Scientist: The target is the tape measure protein of Bertelyvirus: MLSRQTRTQHIVLVTVDPAKFTPEFMEEFRAHFFDYETIEEHIEHLGSLYGRGVIEGFPHEFIEGYGVAKEMGISFKTLVEQTELLYDYEEVEIRP

The starting minibinder is: MRFDPDLVRERTDDDASLDEGRAGPYALAQRAEDGYLDVELRGYVAVDDDEELWFASPLSLPPGADLEQAARVAEVALPWRIAHLRRLAEERR

Computed backbone of the complex, before any changes:
Amino acid sequence: MLSRQTRTQHIVLVTVDPAKFTPEFMEEFRAHFFDYETIEEHIEHLGSLYGRGVIEGFPHEFIEGYGVAKEMGISFKTLVEQTELLYDYEEVEIRP
Amino acid sequence: MRFDPDLVRERTDDDASLDEGRAGPYALAQRAEDGYLDVELRGYVAVDDDEELWFASPLSLPPGADLEQAARVAEVALPWRIAHLRRLAEERR
Repeated sequence: MLSRQTRTQHIVLVTVDPAKFTPEFMEEFRAHFFDYETIEEHIEHLGSLYGRGVIEGFPHEFIEGYGVAKEMGISFKTLVEQTELLYDYEEVEIRP
Repeated sequence: MRFDPDLVRERTDDDASLDEGRAGPYALAQRAEDGYLDVELRGYVAVDDDEELWFASPLSLPPGADLEQAARVAEVALPWRIAHLRRLAEERR
């Protein structure tokens, strides 16, 4: 058997309208989904959904917890997508 | 919509296809290798008197999540997704 590691880098621009992230929305999201305190935590979460392929990122896509992306002022843009072969790499860092 | 207390369960090989015989919506959970809890929301929306649209919608929960949290999320996410799909079906008329 032949095994090789690869690394794919995704740099994603996540844009949100902060006026849509009202105190009421933030509290409701914490109560039912995840305990996020800041809009930046939501941005990170949205980026992970997009990068992990959970969502497609289209303007009219319904995103669980947010509703229709465009109506919530959410959009995505891939800035970089690059894959490289890792030669003799013995460690992969996995950080939450 | 009111959900059965057992609405979320661990995904198995038998869940590869939608369970069209199930009475209501449900969700399947599977721990991913990166630690996220992958949840798939499943259900249906009536389009016409004799036609149903079945759906499977992915959702990821952060690594600290368990099945209890997945159930609480599904209780909110399922009705919201169904209402959205019902609205889209009505707009096509």

All structures and binding outcomes discussed here are computed, not measured.

What happens when the binder takes S57N in strand 4, with V76Q and R87Y in its helix?

Colleague: Predicted binding is much weaker, and the design cannot be placed reliably on the target. In the parent, S57 hydrogen-bonds to target E64, V76 rests against target H32 and F33, and R87 only grazes the surface. A polar glutamine may suit that aromatic patch poorly, but the three effects cannot be separated.

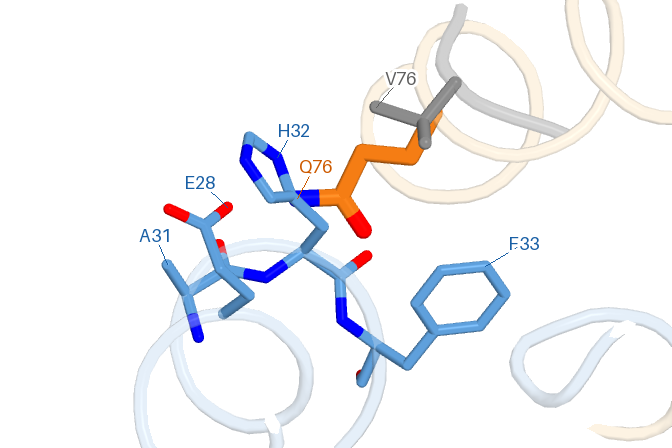
V76Q is overlaid on the parent's pose near target E28, A31, H32 and F33, with the old side chain gray, the new one orange and target residues blue. Throughout, dashed lines are the polar contacts of just the one model drawn; the description keeps to bonds found in a majority of the models.

Scientist: What about Y44W, in strand 3 of the starting binder?

Colleague: It is predicted to be harmless, with no real gain, so the parent stays. Neither ring makes steady contact with the target, which probably explains the indifference.

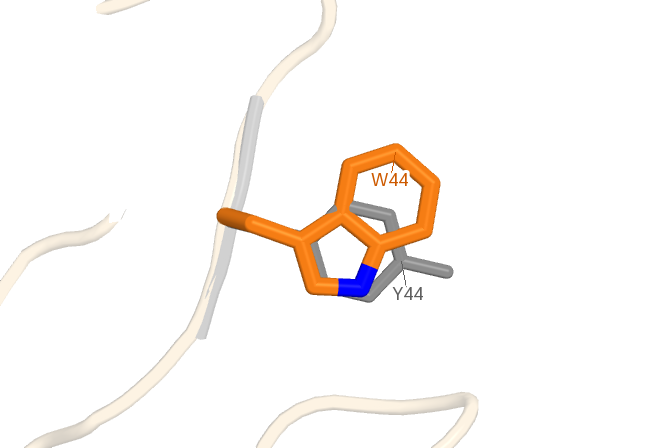
Y44W is shown with no target residue near enough to draw.

Scientist: And L18P, in a binder loop?

Colleague: The calculation favors it, and this design becomes the parent. The contacts do not explain why, since neither residue steadily touches the target. Proline restricts the backbone and might steady the loop.

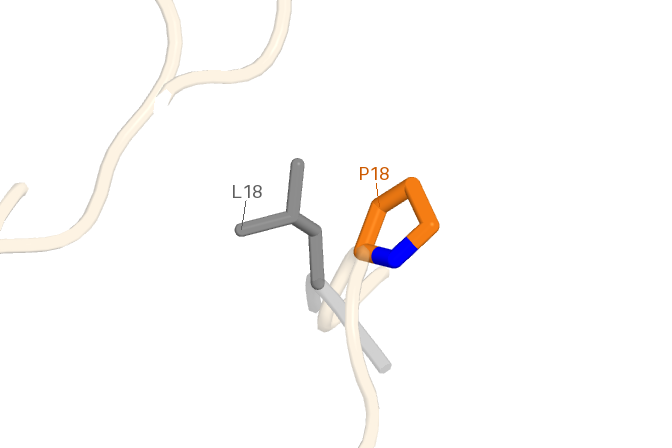
L18P is shown with no target residue within drawing range.

Scientist: With P18 in place, what does L59F in strand 4 do?

Colleague: It is predicted to impair binding and is not kept. Leucine and phenylalanine both lie against target E64, so the contacts reveal little. The larger, flatter side chain may fit these surroundings less comfortably.

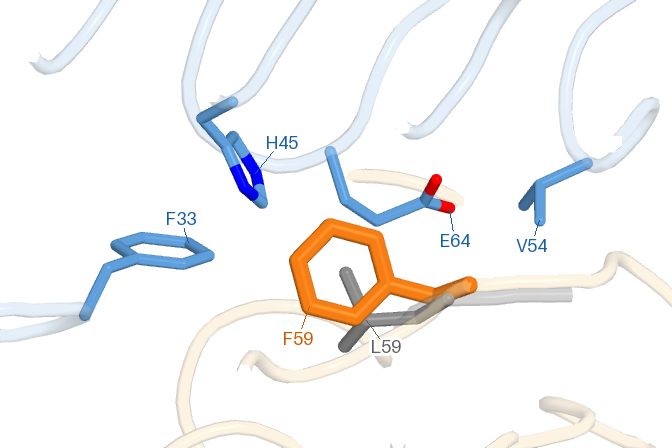
L59F appears with target F33, H45, V54 and E64.

Scientist: How does Q69E in the binder's helix fare?

Colleague: Predicted binding is weaker, so Q69 stays. The glutamine hydrogen-bonds to the backbone of target F33 and leans on target F34, whereas glutamate holds no steady contact. Their shapes are similar, but glutamate is charged and lacks the amide's hydrogen-bond donor, which this site probably needs.

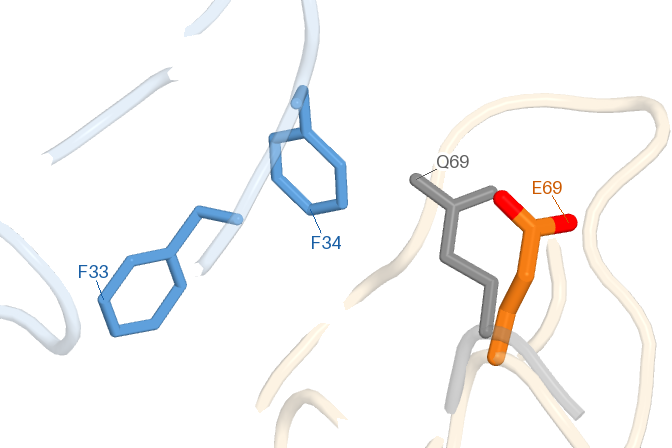
Q69E is drawn beside target F33 and F34.

Scientist: Suppose D38Y in strand 3 comes with R72H, V73A and H84R in the helix?

Colleague: The modelled interface deteriorates sharply, leaving no dependable binding arrangement, and the parent stands. Its D38 forms a salt bridge with target R52, while V73 and H84 sit against target F33 and F62, respectively. R72 just brushes target H32. Losing the charge pair or shrinking the valine could each hurt, though no substitution is isolated.

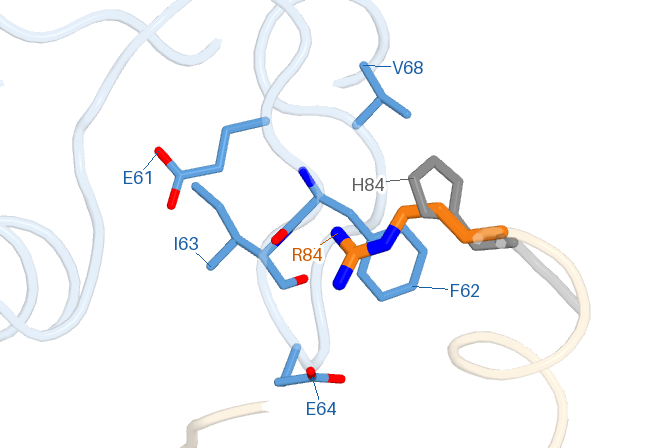
H84R is laid onto the parent's pose near target E61, F62, I63, E64 and V68.

Scientist: What of Y36D in strand 3, plus Q69H, R72Q and W80D in the helix?

Colleague: The calculation strongly disfavors them and finds no convincing complex, so they are dropped. Binder Y36 had covered target S48 and R52, and W80 had spread across target F62, G65, Y66 and G67. Small, charged aspartates probably cannot replace those broad surfaces, and Q69's backbone hydrogen bond is at risk too.

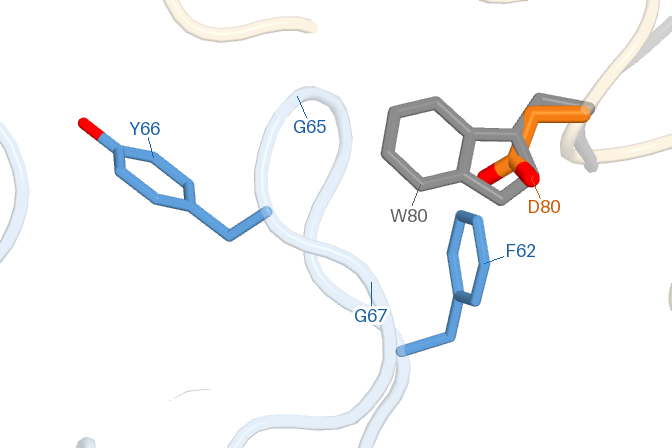
W80D is superimposed on the parent's pose beside target F62, G65, Y66 and G67.

Scientist: How about D38E and L41F in strand 3, with V73I and R81F in the helix?

Colleague: Predicted binding is far weaker, with no trustworthy placement, and the parent remains. Its R81 lies against target F62, hydrogen-bonds to that residue's backbone and pairs with the charge of target E64. Phenylalanine can supply neither polar interaction. The other substitutions add bulk where D38 meets target R52, L41 meets target E64 and V73 meets target F33, so crowding may contribute.

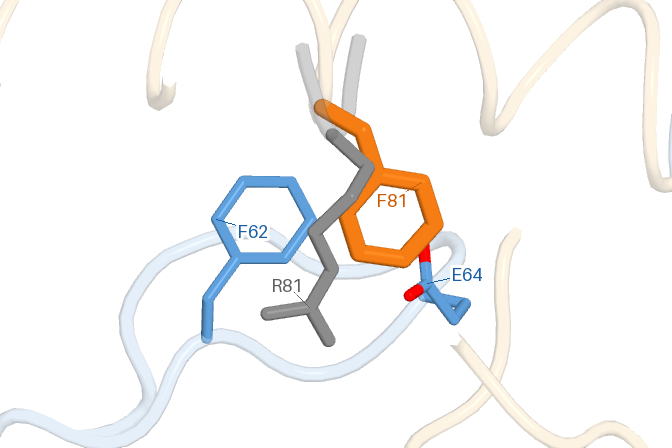
R81F is set on the parent's pose with target F62 and E64.

Scientist: Back in strand 4, what does L59K do alone?

Colleague: It is predicted to be very harmful and is discarded. L59 rests on target E64, so lysine might seem to offer a salt bridge, yet no reliable complex emerges. Glutamate also has a nonpolar stem, and this position may be too sheltered from water to accept a charge.

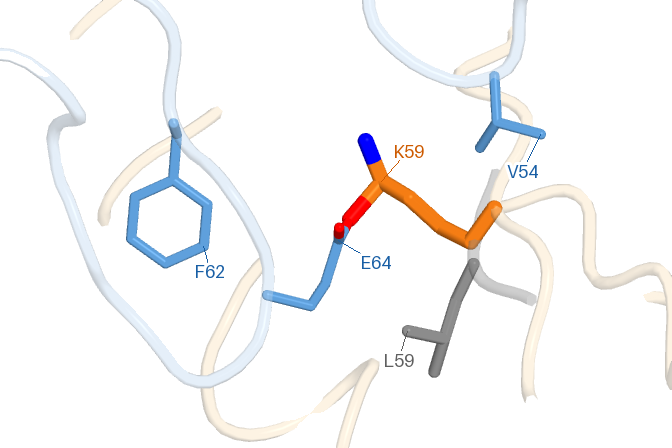
L59K is shown among target V54, F62 and E64.

Scientist: And A77S, in the helix?

Colleague: Predicted binding is much weaker, so alanine stays. A77 nestles against target F33, while the serine design has no well-defined position on the target. Serine adds only a hydroxyl, which suggests a snug, nonpolar spot where a polar group is costly to bury.

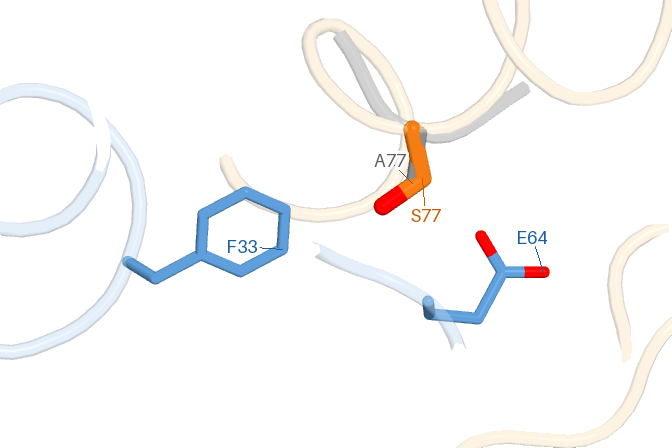
A77S appears next to target F33 and E64.

Scientist: What comes of combining E33D in a loop, L59F in strand 4, and W80R and L88V in the helix?

Colleague: The modelled interface improves, and all four pass into the new parent. R80 trades tryptophan's packing around target F62 and G65 to G67 for a salt bridge with target E28, a plausible but unisolated source of the gain. Binder positions 33 and 88 have no steady contact before or after, and S60 loses its packing against target V54. F59 still meets target E64. It was disfavored alone, so its cost may be outweighed or relieved here.

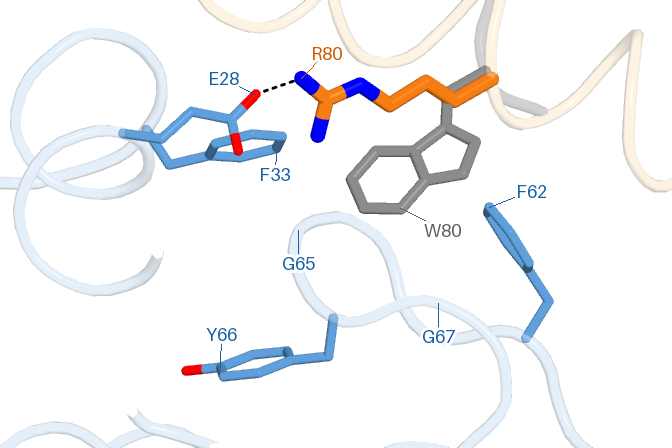
W80R is drawn with target E28, F33, F62, G65, Y66 and G67.

Scientist: From that parent, what about Y36D in strand 3 with R80V and R81L in the helix?

Colleague: They are predicted to impair binding severely, and none is kept. No credible complex forms in the model. Both arginines lose the charge that paired them with target E28 and E64, and the ring lying on target S48 and R52 disappears. Any of these losses could matter.

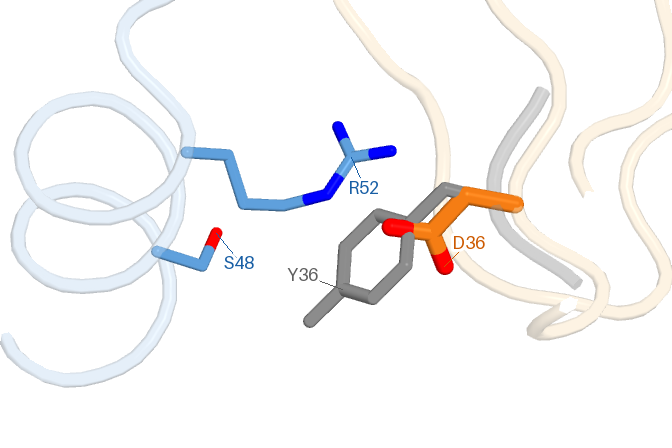
Binder Y36D is overlaid on the parent's pose by target S48 and R52.

Scientist: And Y36F in strand 3, with L53E and S57A in strand 4?

Colleague: Predicted binding is stronger, making this the parent. F36 covers target S48 and R52 as tyrosine did, so the hydroxyl appears dispensable. Position 53 still has no steady contact, position 57 only skims target E64 before and after, and binder P62 stops touching target Y36. These contacts do not account for the gain.

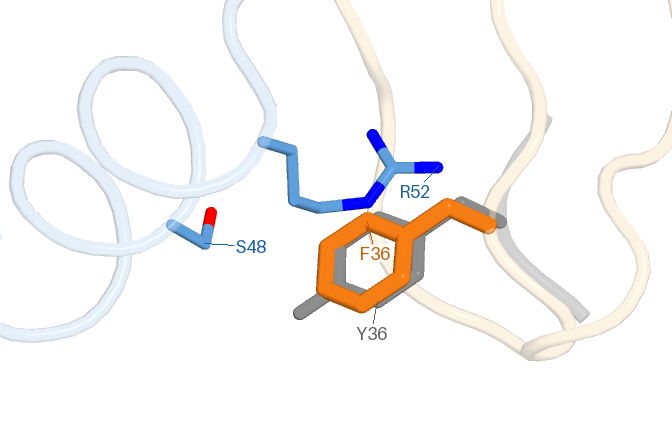
Binder Y36F is shown against target S48 and R52.

Scientist: What does A32E in strand 2 do?

Colleague: Predicted binding is essentially unchanged, and the parent keeps A32. Glutamate could in principle pair with target R52, but like alanine it hardly reaches it. Binder S60 regains its contact with target V54, without evident benefit.

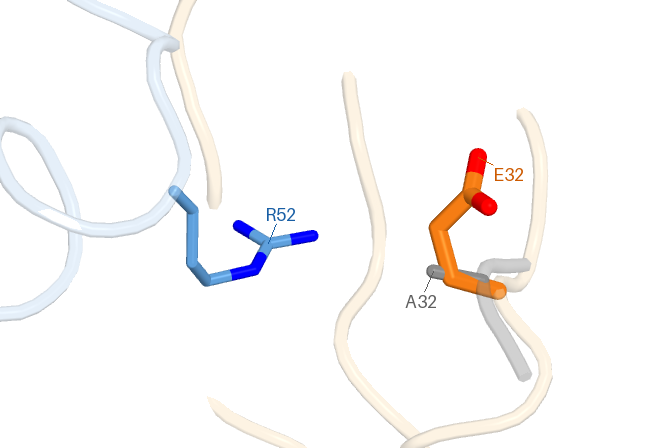
A32E appears with target R52.

Scientist: How do L41A in strand 3, P62E in a loop and R81K in the helix fare together?

Colleague: They are heavily disfavored by the calculation, which cannot settle on a binding position, so the parent holds. Alanine shortens the side chain resting on target E64, and glutamate puts a charge where proline met target F34. Lysine keeps R81's charge but may not bridge target E64 and the F62 backbone as arginine's broad tip does. The blame cannot be divided.

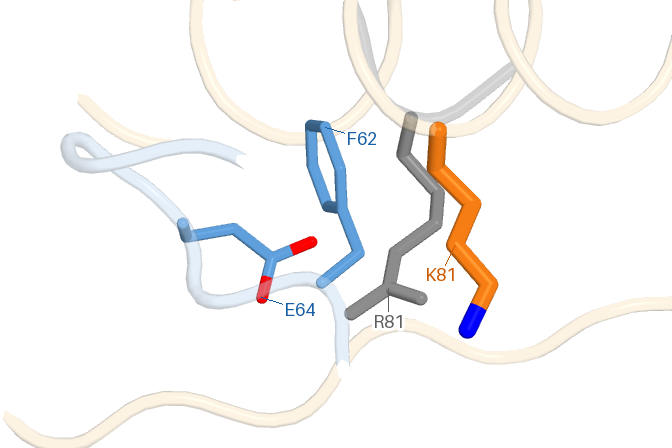
R81K is placed on the parent's pose near target F62 and E64.

Scientist: What about F36W in strand 3, P62R in the loop and R81N in the helix?

Colleague: The modelled interface deteriorates greatly, with no dependable complex, and the design is set aside. Asparagine is neutral and probably too short to replace R81 at target F62 and E64. Arginine may suit target F34 less than compact proline does, while tryptophan enlarges the ring over target S48 and R52.

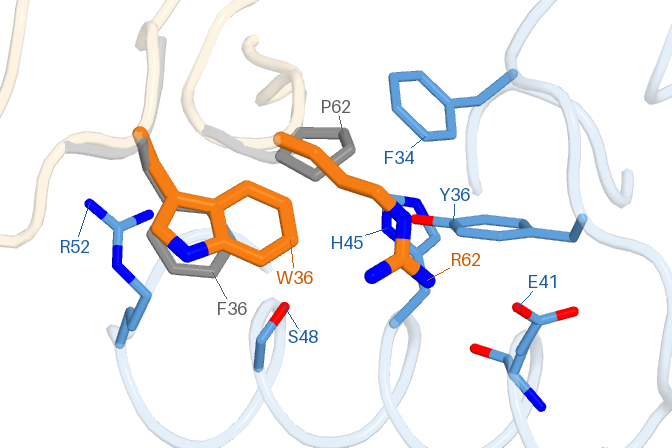
P62R and F36W are overlaid on the parent's pose with target F34, Y36, E41, H45, S48 and R52.

Scientist: Suppose F36W comes instead with D34N in a loop, L61F in strand 4 and R80A in the helix?

Colleague: That set is predicted to be harmful and is not carried forward. The salt bridges from D34 to target R52 and from R80 to target E28 vanish. W36 touches target R52 but no longer S48, S60 loses its hydrogen bond to target R52, and Q69 comes off target F34. In return, F61 and F59 reach target F34, and A77 meets target E64. The new packing apparently does not repay the losses.

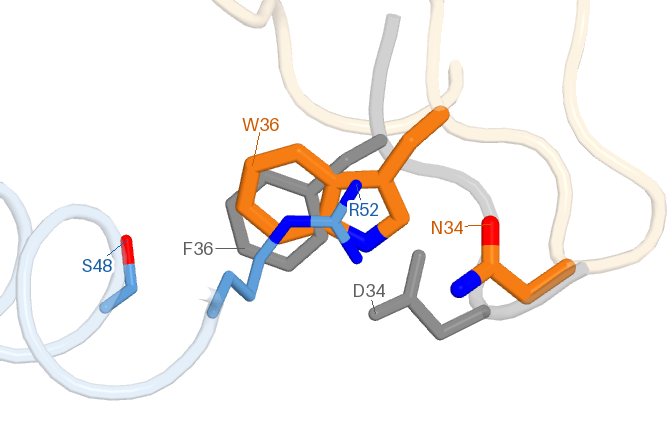
F36W and D34N are drawn beside target S48 and R52.

Scientist: And G21S in a loop, D38F in strand 3, and V76R and R81L in the helix?

Colleague: Predicted binding is far weaker, the placement is uncertain, and the parent is retained. G21 had no steady target contact. D38F and R81L remove the charges paired with target R52 and E64, while V76R puts a long, charged side chain where valine met target H32 and F33. Each of those three is a plausible cause.

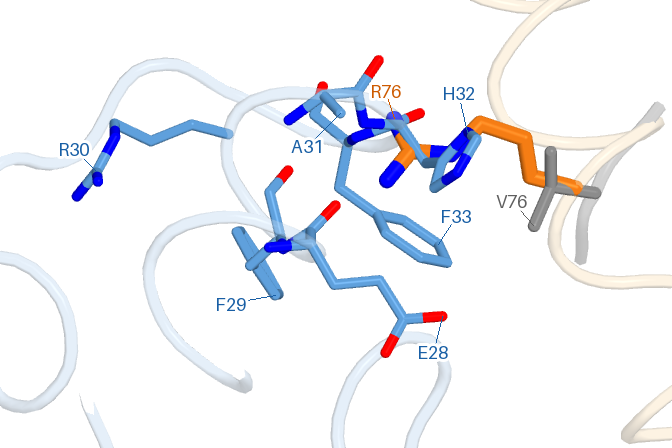
V76R is laid onto the parent's pose near target E28 through F33.

Scientist: Which design comes out best overall?

Colleague: The one carrying L18P, E33D, Y36F, L53E, S57A, L59F, W80R and L88V. Its predicted binding is much stronger than the starting design's, and its interface is modelled with confidence.

Its sequence is: MRFDPDLVRERTDDDASPDEGRAGPYALAQRADDGFLDVELRGYVAVDDDEEEWFAAPFSLPPGADLEQAARVAEVALPRRIAHLRRVAEERR

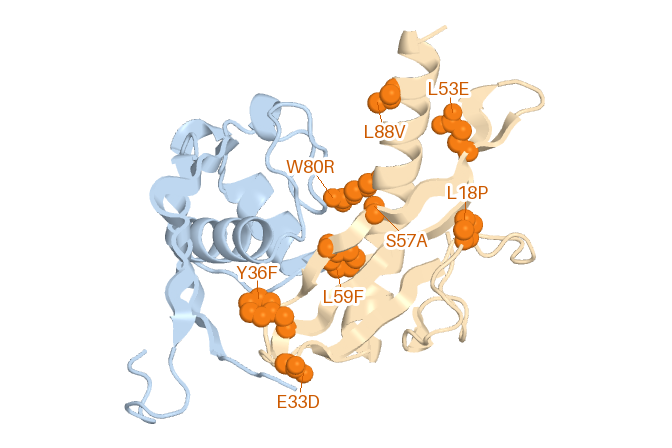
The whole final complex has the target in pale blue and the binder in pale orange, with side chains that differ from the start as orange spheres.

Scientist: So what does this target want from a binder?

Colleague: The predictions favor matched charges around a closely fitted aromatic patch. Target R52 takes the acidic D34 and D38, a hydrogen bond from S60 and a ring at binder position 36. Target E28 pairs with R80, and target E64 with R81, which also joins H84 against target F62. Every design replacing D38 or R81 is strongly disfavored, though always with other substitutions present.

Against target F33, the predictions favor compact nonpolar side chains, V73, V76 and A77, with Q69's amide bonding to the backbone and P62 beside target F34. Nonpolar L41 and F59 lie along target E64, although F59 is favored only in combination, and P58 covers target V54.

The clearest things to avoid, each disfavored alone, are lysine at binder position 59, serine at 77 and glutamate at 69. More tentatively, the predictions favor keeping the salt bridges over trading them for extra hydrophobic packing.